The target is a sulfurtransferase TusA family protein from Pseudocolwellia sp. AS88.

Target sequence: MLTFVIVFKSISLYFKEPFKYKVKGGKLAFMLHKYDATNEKCPLPLVKMRVILKKMQTNDKCLISIADKGSKNDIPKYLTQAGYPFSSTVSASGIVELLIENR

Starting antibody Fv, numbered sequentially along each chain: VH: EVHLVESGGALVKPGGSLKLSCAASGFSSHIAGMSWVRQTPDKRLEWVATIDSNNGGTYYPDSVKGQFTISRDNAKNTLYLQMSSLKSEDTAMYYCSILLFNNEEYWGQGTSVTVSS VL: DVLMTQTPLSLPVSLGDQASISCKSSQSLLDSDGDNLLEWYLQKPGQSPKLLVYKASNRASGVPDRFSGSGSGTDFTLKISRVEAEDLGTYYCFQDVSDNAAFGGGTKLEIK

Modelled complex:
């Protein structure tokens, strides 16, 4: 319990504030939660991502970038099992970007 | 690395129709939206259409609503603008643009549309 | 709907000068979250427009810090602290608060 409390407080300090996206002429906007996990290893990207997902409002999205092989395997499995819609892109360097919608 | 190429611009007579295309490639982040913006000969910029990647919604200013239709082929990352009932006022350079979720915005080089007798 | 007025229409400068460009709207550009839905673009000669500033004051990626946007509501300013040759071209503001989102008429930044 104490370890989770410490980790959650540290995770809060690392996250950028979400920001509103709006397309030209569009009426609806959403908040985007960005998380660059490319310098982190399993299980930290999954743990931090779950904290972000709990903070999201109805129309919010999460954009996560991951490089760790373990995280590339585990995060899509978690999202599928938990029922979060998502899509992915892969860079030439092998970095995976996931765009995650709230469920 | 992001590359947008517009095509389909032509000389057309008033009342005619034209379909523009924009092929997008080289992006390594998710697209938030895609738009068409035109520049008239007097150098004014006018936004004319957007498609939202989040919900597929389409948006137009009143000036072209019902005249222009934006659409997208997701499999080919190609954006289209179907134009009908063209008027001399529609003479412009037509740019496509994309907005990525990292707040980067990219524009093509444009395709020229001339509406003249 | 929302009228956008840019001043001046033409701004002659010497390299190294400070430049200031105004954009005024007939209605507030604030959204319900308190963000100003105002963007600044630069179109260099022979090129397509490029985004410089979004939400009135946030520089787009790769934009030098000599560019700064300011203002709120109906009155907005783009400032260039030290004009360089690569800054020459036409600057446009863009409002995205109304259904008829629109660009301003433009300000041409040119050498004296």
């Amino acid at each position: 319990m104490l370890t989770f409390v410490i980790v959650f407080k540290s995770i809060s300090l690392y996250f950028k504030e979400p920001f509103k996206y709006k397309v030209k002429g569009g009426k609806l906007a959403f908040m985007l939660h960005k998380y660059d996990a490319t310098n982190e290893k399993c299980p930290l990207p999954l743990v931090k991502m779950r904290v972000i997902l709990k903070k999201m409002q109805t129309n919010d999205k999460c954009l996560i970038s991951i490089a760790d092989k373990g995280s590339k395997n585990d995060i899509p499995k978690y999202l599928t099992q938990a029922g979060y819609p998502f899509s992915s892109t892969v860079s030439a360097s092998g970095i995976v970007e996931l765009l995650i919608e709230n469920r | 690395e992001v590359h947008l190429v517009e095509s389909g611009g032509a000389l057309v007579k008033p009342g005619g129709s034209l379909k523009l295309s924009c092929a997008a490639s080289g992006f390594s982040s998710h697209i938030a939206g895609m738009s068409w913006v035109r520049q008239t000969p007097d150098k004014r910029l006018e936004w004319v259409a957007t498609i939202d990647s989040n919900n597929g919604g389409t948006y137009y200013p009143d000036s072209v609503k019902g005249q222009f239709t934006i659409s997208r082929d997701n499999a080919k990352n190609t954006l289209y603008l179907q134009m009908s009932s063209l008027k001399s006022e529609d003479t412009a350079m037509y740019y496509c643009s994309i907005l990525l979720f990292n707040n980067e915005e990219y524009w093509g080089q444009g395709t020229s549309v001339t509406v003249s007798s | 709907d929302v009228l956008m007025t840019q001043t001046p229409l033409s701004l002659p400068v010497s390299l190294g000068d400070q430049a200031s460009i105004s954009c005024k709207s007939s209605q507030s550009l604030l959204d319900s979250d308190g963000d100003n839905l105002l963007e600044w673009y630069l179109q260099k000669p022979g090129q397509s427009p490029k985004l410089l500033v979004y939400k009135a004051s946030n520089r787009a990626s790769g934009v030098p810090d000599r560019f700064s946007g300011s203002g709120s509501g109906t009155d907005f300013t783009l400032k260039i602290s030290r004009v360089e040759a690569e800054d020459l071209g036409t600057y446009y503001c863009f409002q995205d608060v109304s259904d008829n989102a629109a660009f301003g008429g433009g300000t041409k930044l040119e050498i004296k």

All structures and outcomes here come from computational prediction, and none has been measured in an experiment.

Heavy-chain D52S, in CDR-H2, leaves predicted affinity about level with the starting design, which remains the baseline. Both aspartate and serine only graze target Val23, so removing the charge appears to cost little in this setting.

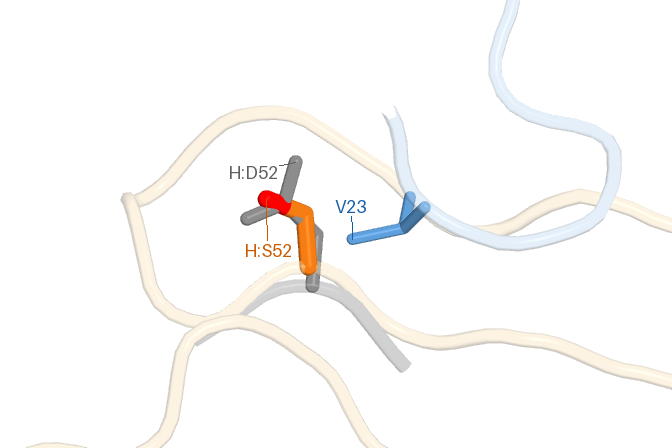
Heavy-chain D52S beside target Val23, with the old side chain in gray, the new one in orange and the target in blue. Here and below, any dashes link polar atoms that lie close in one sampled model; the text follows the consensus of the predictions, so the two can differ.

Heavy-chain T50W + light-chain D96S gives a poorer predicted binder and is dropped. In CDR-H2, Trp50 still rests against target Val23 and Lys24 but lacks threonine's hydrogen bond to the Lys24 backbone. In CDR-L3, Ser96 exchanges aspartate's contacts with target Lys22, Lys24 and Gly25 for a backbone hydrogen bond to Gly26, while light-chain Asp31 and Asp33 take over salt bridging to Lys22. Either change could account for the decline.

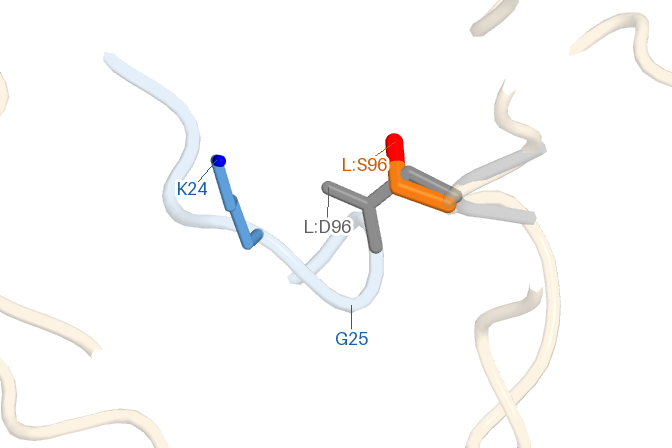
Light-chain D96S with target Lys24 and Gly25, the old binder superimposed on the new pose.

With heavy-chain L99V, in CDR-H3, predicted affinity is essentially unchanged, and the baseline stands. Valine lies against target Tyr21 as leucine does, suggesting that a shorter hydrophobic side chain serves this contact equally well.

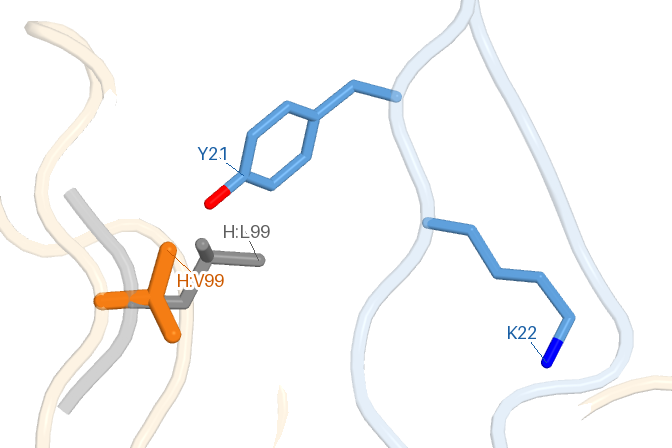
Heavy-chain L99V near target Tyr21 and Lys22.

With heavy-chain L99E, predicted affinity is higher, and the variant becomes the baseline. Where leucine simply touches target Tyr21, glutamate hydrogen-bonds to it and to the Lys24 backbone, and also contacts Val23 and Lys24. Elsewhere, heavy-chain Tyr59 reaches target Lys27 and heavy-chain Phe101 reaches target Leu63, while light-chain Leu37 leaves target Lys22. The site probably rewards a hydrogen-bond acceptor, which neither the leucine nor the valine side chain supplies.

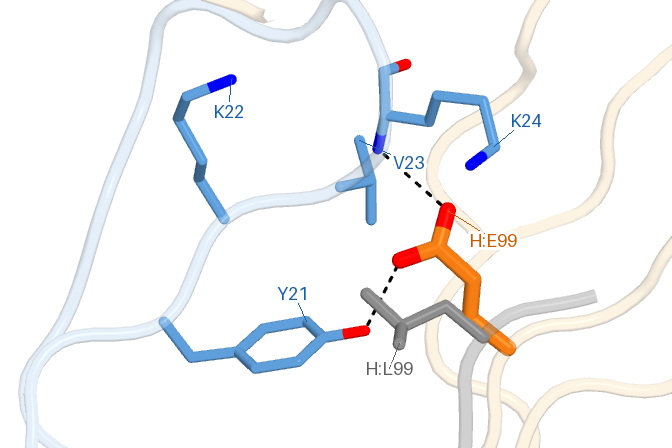
Heavy-chain L99E with target Tyr21 through Lys24.

Heavy-chain H30Y, in CDR-H1, is expected to be a much weaker binder and is not kept. His30 nestles against the target strands Ser87–Thr89 and Glu97–Leu99, hydrogen-bonding to Ser87 and Glu97. Tyrosine retains only the contact with Leu99. Its longer side chain probably cannot reproduce the fit of the compact imidazole ring, which can both donate and accept hydrogen bonds.

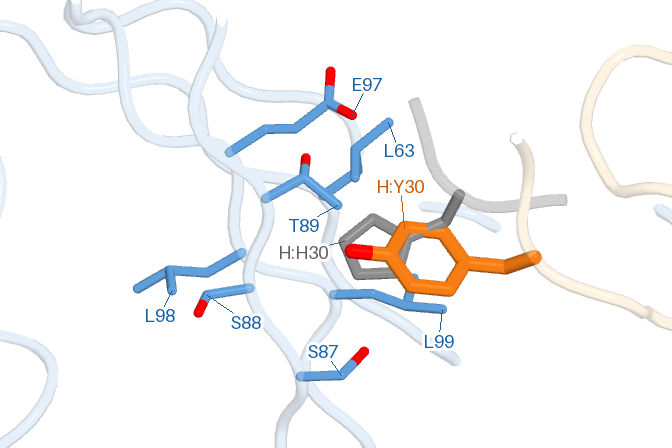
Heavy-chain H30Y with target Leu63, Ser87–Thr89 and Glu97–Leu99.

Light-chain D96P+S98L lowers predicted affinity, so the baseline stays. Pro96 has a backbone hydrogen bond to target Gly25 but loses aspartate's contacts with Lys22 and Lys24, and neither residue at position 98 engages the target consistently. The salt bridge from light-chain Glu39 to target Lys24 also disappears. A looser hold on these lysines may contribute, though the variant does not separate the two changes.

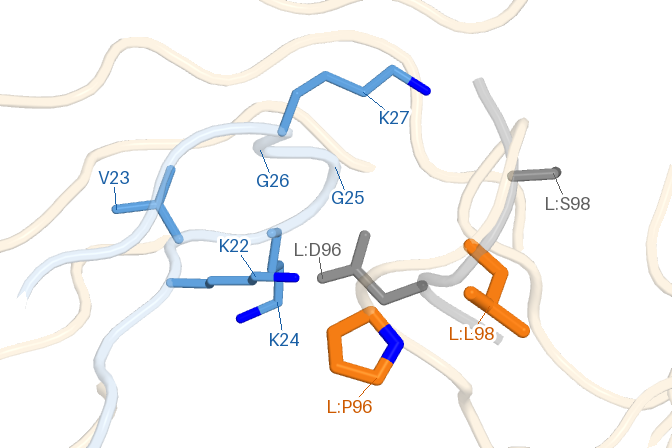
Light-chain D96P+S98L along the target loop from Lys22 to Lys27.

Heavy-chain H30K is a far poorer predicted binder and is set aside. Lysine makes no lasting contact with the target, and nearby heavy-chain Ser28 loses its hold on target Thr89 and Ser91. Although lysine could in principle pair with target Glu97, a flexible positive side chain seems to be no substitute for histidine's shape and hydrogen bonds.

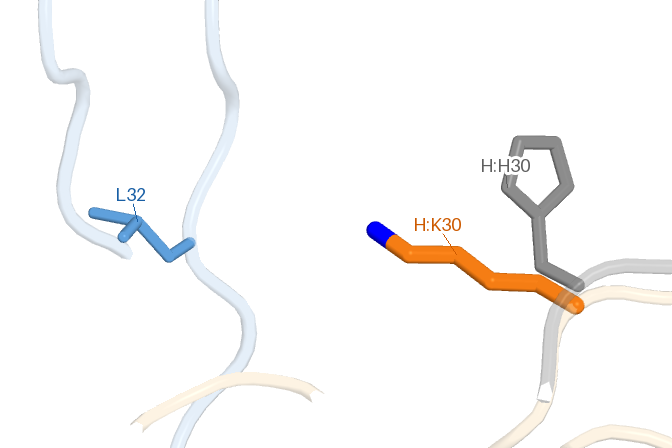
Heavy-chain H30K with target Leu32, the old binder superimposed on the new pose.

Heavy-chain Y59N, in CDR-H2, is a better predicted binder and joins L99E in the baseline. Tyrosine lies across target Val23 and Gly25–Lys27, whereas asparagine keeps the Lys27 contact and hydrogen-bonds to the Gly25 backbone. Glycines leave the main chain accessible, which may suit a small amide better than a broad ring. Other contacts shift as well, including a new hydrogen bond from light-chain Ser32 to target Lys20.

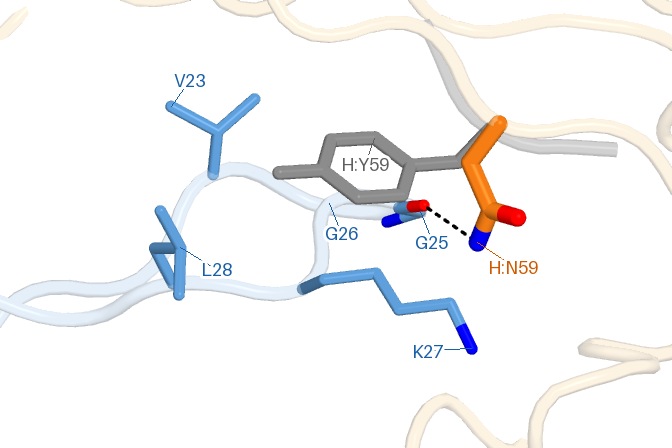
Heavy-chain Y59N with target Val23 and Gly25 through Leu28.

For heavy-chain N54R+N102Y, predicted affinity is much lower, and neither change is retained. In CDR-H2, Arg54 keeps asparagine's contact with target Lys61, trades Phe30 for Leu99 and forms a salt bridge with target Glu101. In CDR-H3, Asn102 only brushes target Lys34, while Tyr102 contacts Lys34, Leu63 and Glu97 and hydrogen-bonds to Ser65 and Glu97. Heavy-chain Ser29 and Asp52 lose their respective contacts with target Glu97 and Val23, but the contacts overall do not explain so large a drop.

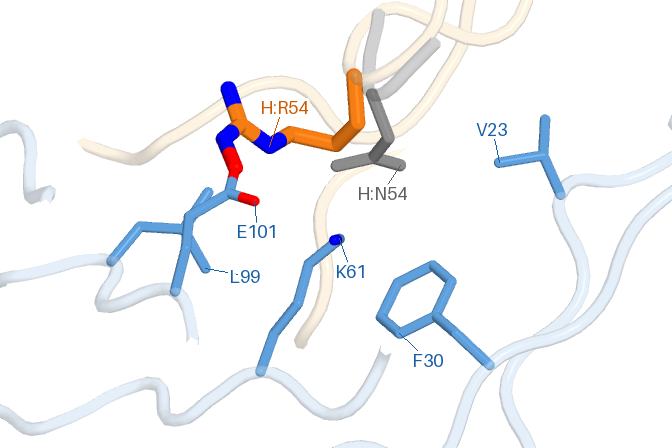
Heavy-chain N54R with target Val23, Phe30, Lys61, Leu99 and Glu101.

Light-chain D96N is expected to be a weaker binder, and the baseline keeps aspartate. Asparagine stays against target Lys24 and forms hydrogen bonds with Lys22, Val23 and Gly25, but the salt bridge to Lys22 is gone. For a polar side chain of this shape, the charge may be worth more than added hydrogen bonds, although that need not hold for other shapes.

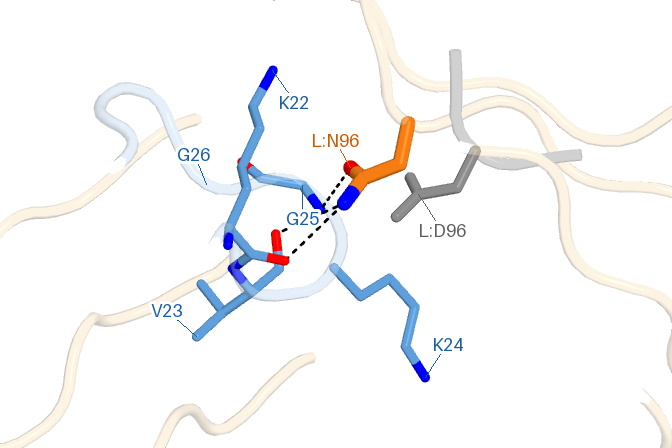
Light-chain D96N with target Lys22 through Gly26.

Heavy-chain A32P+F101Y raises predicted affinity, and both changes enter the baseline. In CDR-H1, Pro32 sits against target Tyr21 as alanine does. In CDR-H3, Tyr101 keeps phenylalanine's contacts with target Tyr21, Leu63 and Leu99, exchanges Phe30 for Leu32 and loses a backbone hydrogen bond to Lys34. Proline may stiffen its loop, or tyrosine may sit better on this largely hydrophobic patch, but neither change can be credited alone.

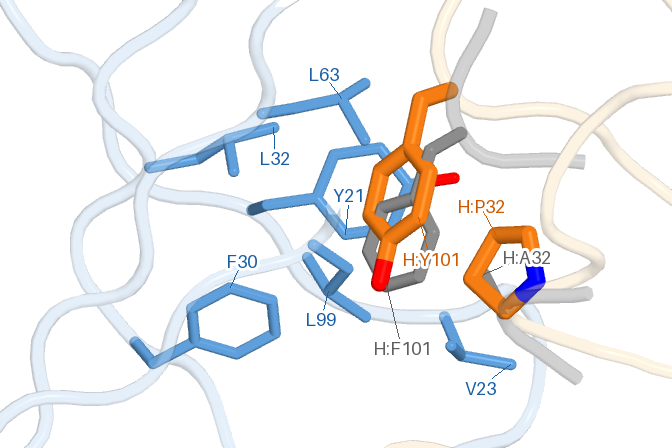
Heavy-chain A32P+F101Y with target Tyr21, Val23, Phe30, Leu32, Leu63 and Leu99.

Heavy-chain S28T, in CDR-H1, makes no appreciable difference to predicted affinity and is not adopted. Both residues touch target Ser91 and hydrogen-bond to target Thr89 through their own backbone, an interaction that an added methyl group would not be expected to strengthen.

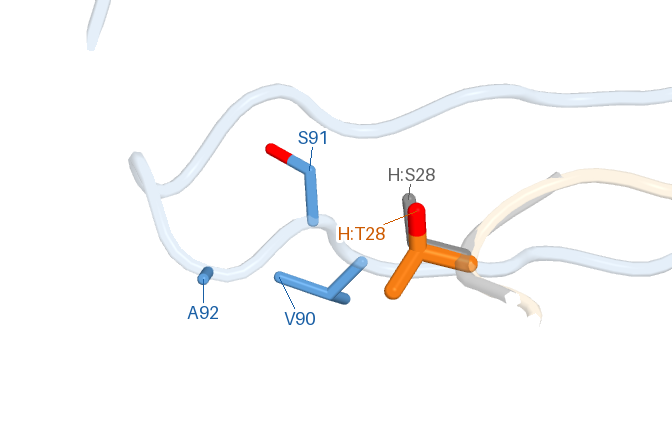
Heavy-chain S28T near target Val90, Ser91 and Ala92.

Heavy-chain H30L+G33D is expected to be a far weaker binder, and the baseline is unchanged. Leu30 stays against target Thr89 and Glu97–Leu99 and keeps the backbone hydrogen bond to Glu97, but it loses touch with Ser87 and Ser88 and has none of histidine's side-chain hydrogen bonds. Also in CDR-H1, Gly33 scarcely reaches target Val23, whereas Asp33 rests against it and hydrogen-bonds to Tyr21. The missing polar contacts at position 30 are a plausible cause, in line with the tyrosine and lysine variants, though Asp33 may contribute.

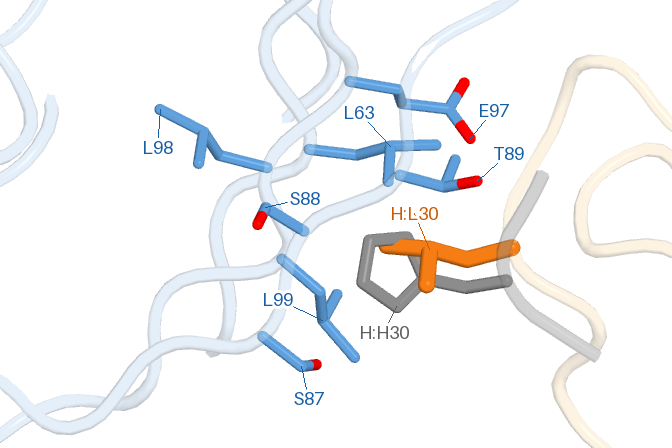
Heavy-chain H30L with target Leu63, Ser87–Thr89 and Glu97–Leu99.

Light-chain D96P on its own is about as good a predicted binder as the baseline, which is retained. Proline gives up the salt bridge to target Lys22 but still contacts Lys24 and hydrogen-bonds to Gly25 through its backbone, while light-chain Ser98 gains a hydrogen bond to the target Gly26 backbone. The salt bridge thus appears dispensable here, perhaps because proline shapes the loop in a way asparagine cannot. The earlier decline with D96P+S98L could reflect either light-chain Leu98 or the different baseline.

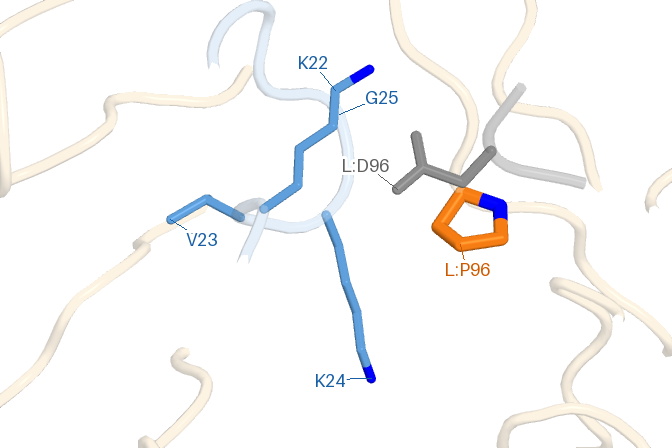
Light-chain D96P with target Lys22 through Gly25.

With heavy-chain H30F+D52E, predicted affinity is much lower, and both changes are dropped. Phe30 covers the same target strands as histidine and also reaches Leu63, yet makes none of the hydrogen bonds to Ser87 and Glu97. Glu52 keeps aspartate's contact with target Val23, adds Gly26 and hydrogen-bonds to the Lys27 backbone. The result suggests that an aromatic ring at position 30 is not enough without histidine's hydrogen bonds, although the effect of Glu52 is not isolated.

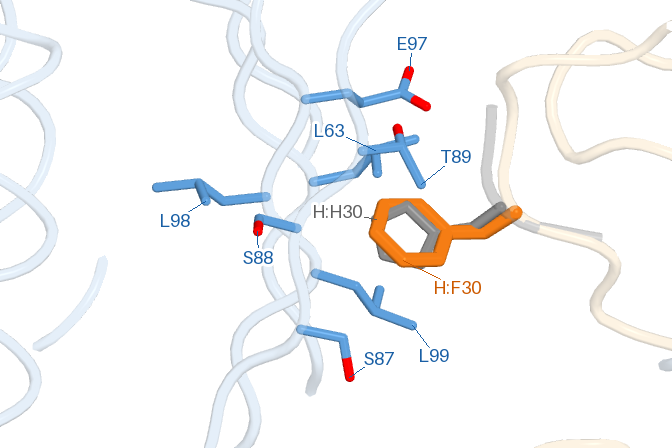
Heavy-chain H30F with target Leu63, Ser87–Thr89 and Glu97–Leu99.

The best design overall carries heavy-chain A32P+Y59N+L99E+F101Y with the original light chain. It is a far better predicted binder than the starting design, and its interface is modelled with confidence.

Final sequence: VH: EVHLVESGGALVKPGGSLKLSCAASGFSSHIPGMSWVRQTPDKRLEWVATIDSNNGGTNYPDSVKGQFTISRDNAKNTLYLQMSSLKSEDTAMYYCSIELYNNEEYWGQGTSVTVSS VL: DVLMTQTPLSLPVSLGDQASISCKSSQSLLDSDGDNLLEWYLQKPGQSPKLLVYKASNRASGVPDRFSGSGSGTDFTLKISRVEAEDLGTYYCFQDVSDNAAFGGGTKLEIK

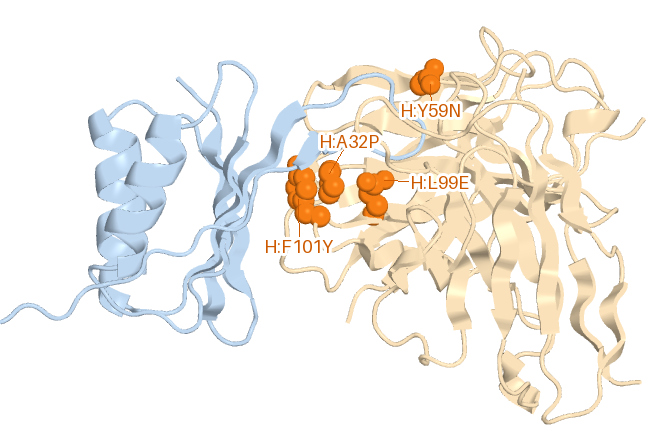
The whole final complex, with the target in pale blue, the binder in pale orange and the side chains that differ from the start as orange spheres.

Against this target, the predictions favor histidine at heavy-chain position 30 above all, where a compact polar ring hydrogen-bonds to target Ser87 and Glu97. Every variant that replaces it, alone or alongside another change, has much lower predicted affinity. At the patch formed by target Tyr21, Leu32, Leu63 and Leu99, the favored design places the ring of heavy-chain Tyr101, with heavy-chain Pro32 against Tyr21, and the support for these two applies only to the pair.

Along target Tyr21–Lys27, the predictions favor polar side chains that can hydrogen-bond to the main chain: glutamate over leucine or valine at heavy-chain position 99, and asparagine over tyrosine at heavy-chain position 59. Acidic residues meet the target's lysines, with light-chain Asp33 at Lys20, light-chain Asp96 at Lys22, and light-chain Glu39 and heavy-chain Glu105 at Lys24. Of these, only Asp96 is varied, and proline can match it while asparagine falls short. The predictions also argue against the paired changes that put bulkier residues at heavy-chain positions 50, 54 and 102 or light-chain position 98, even where those residues add contacts.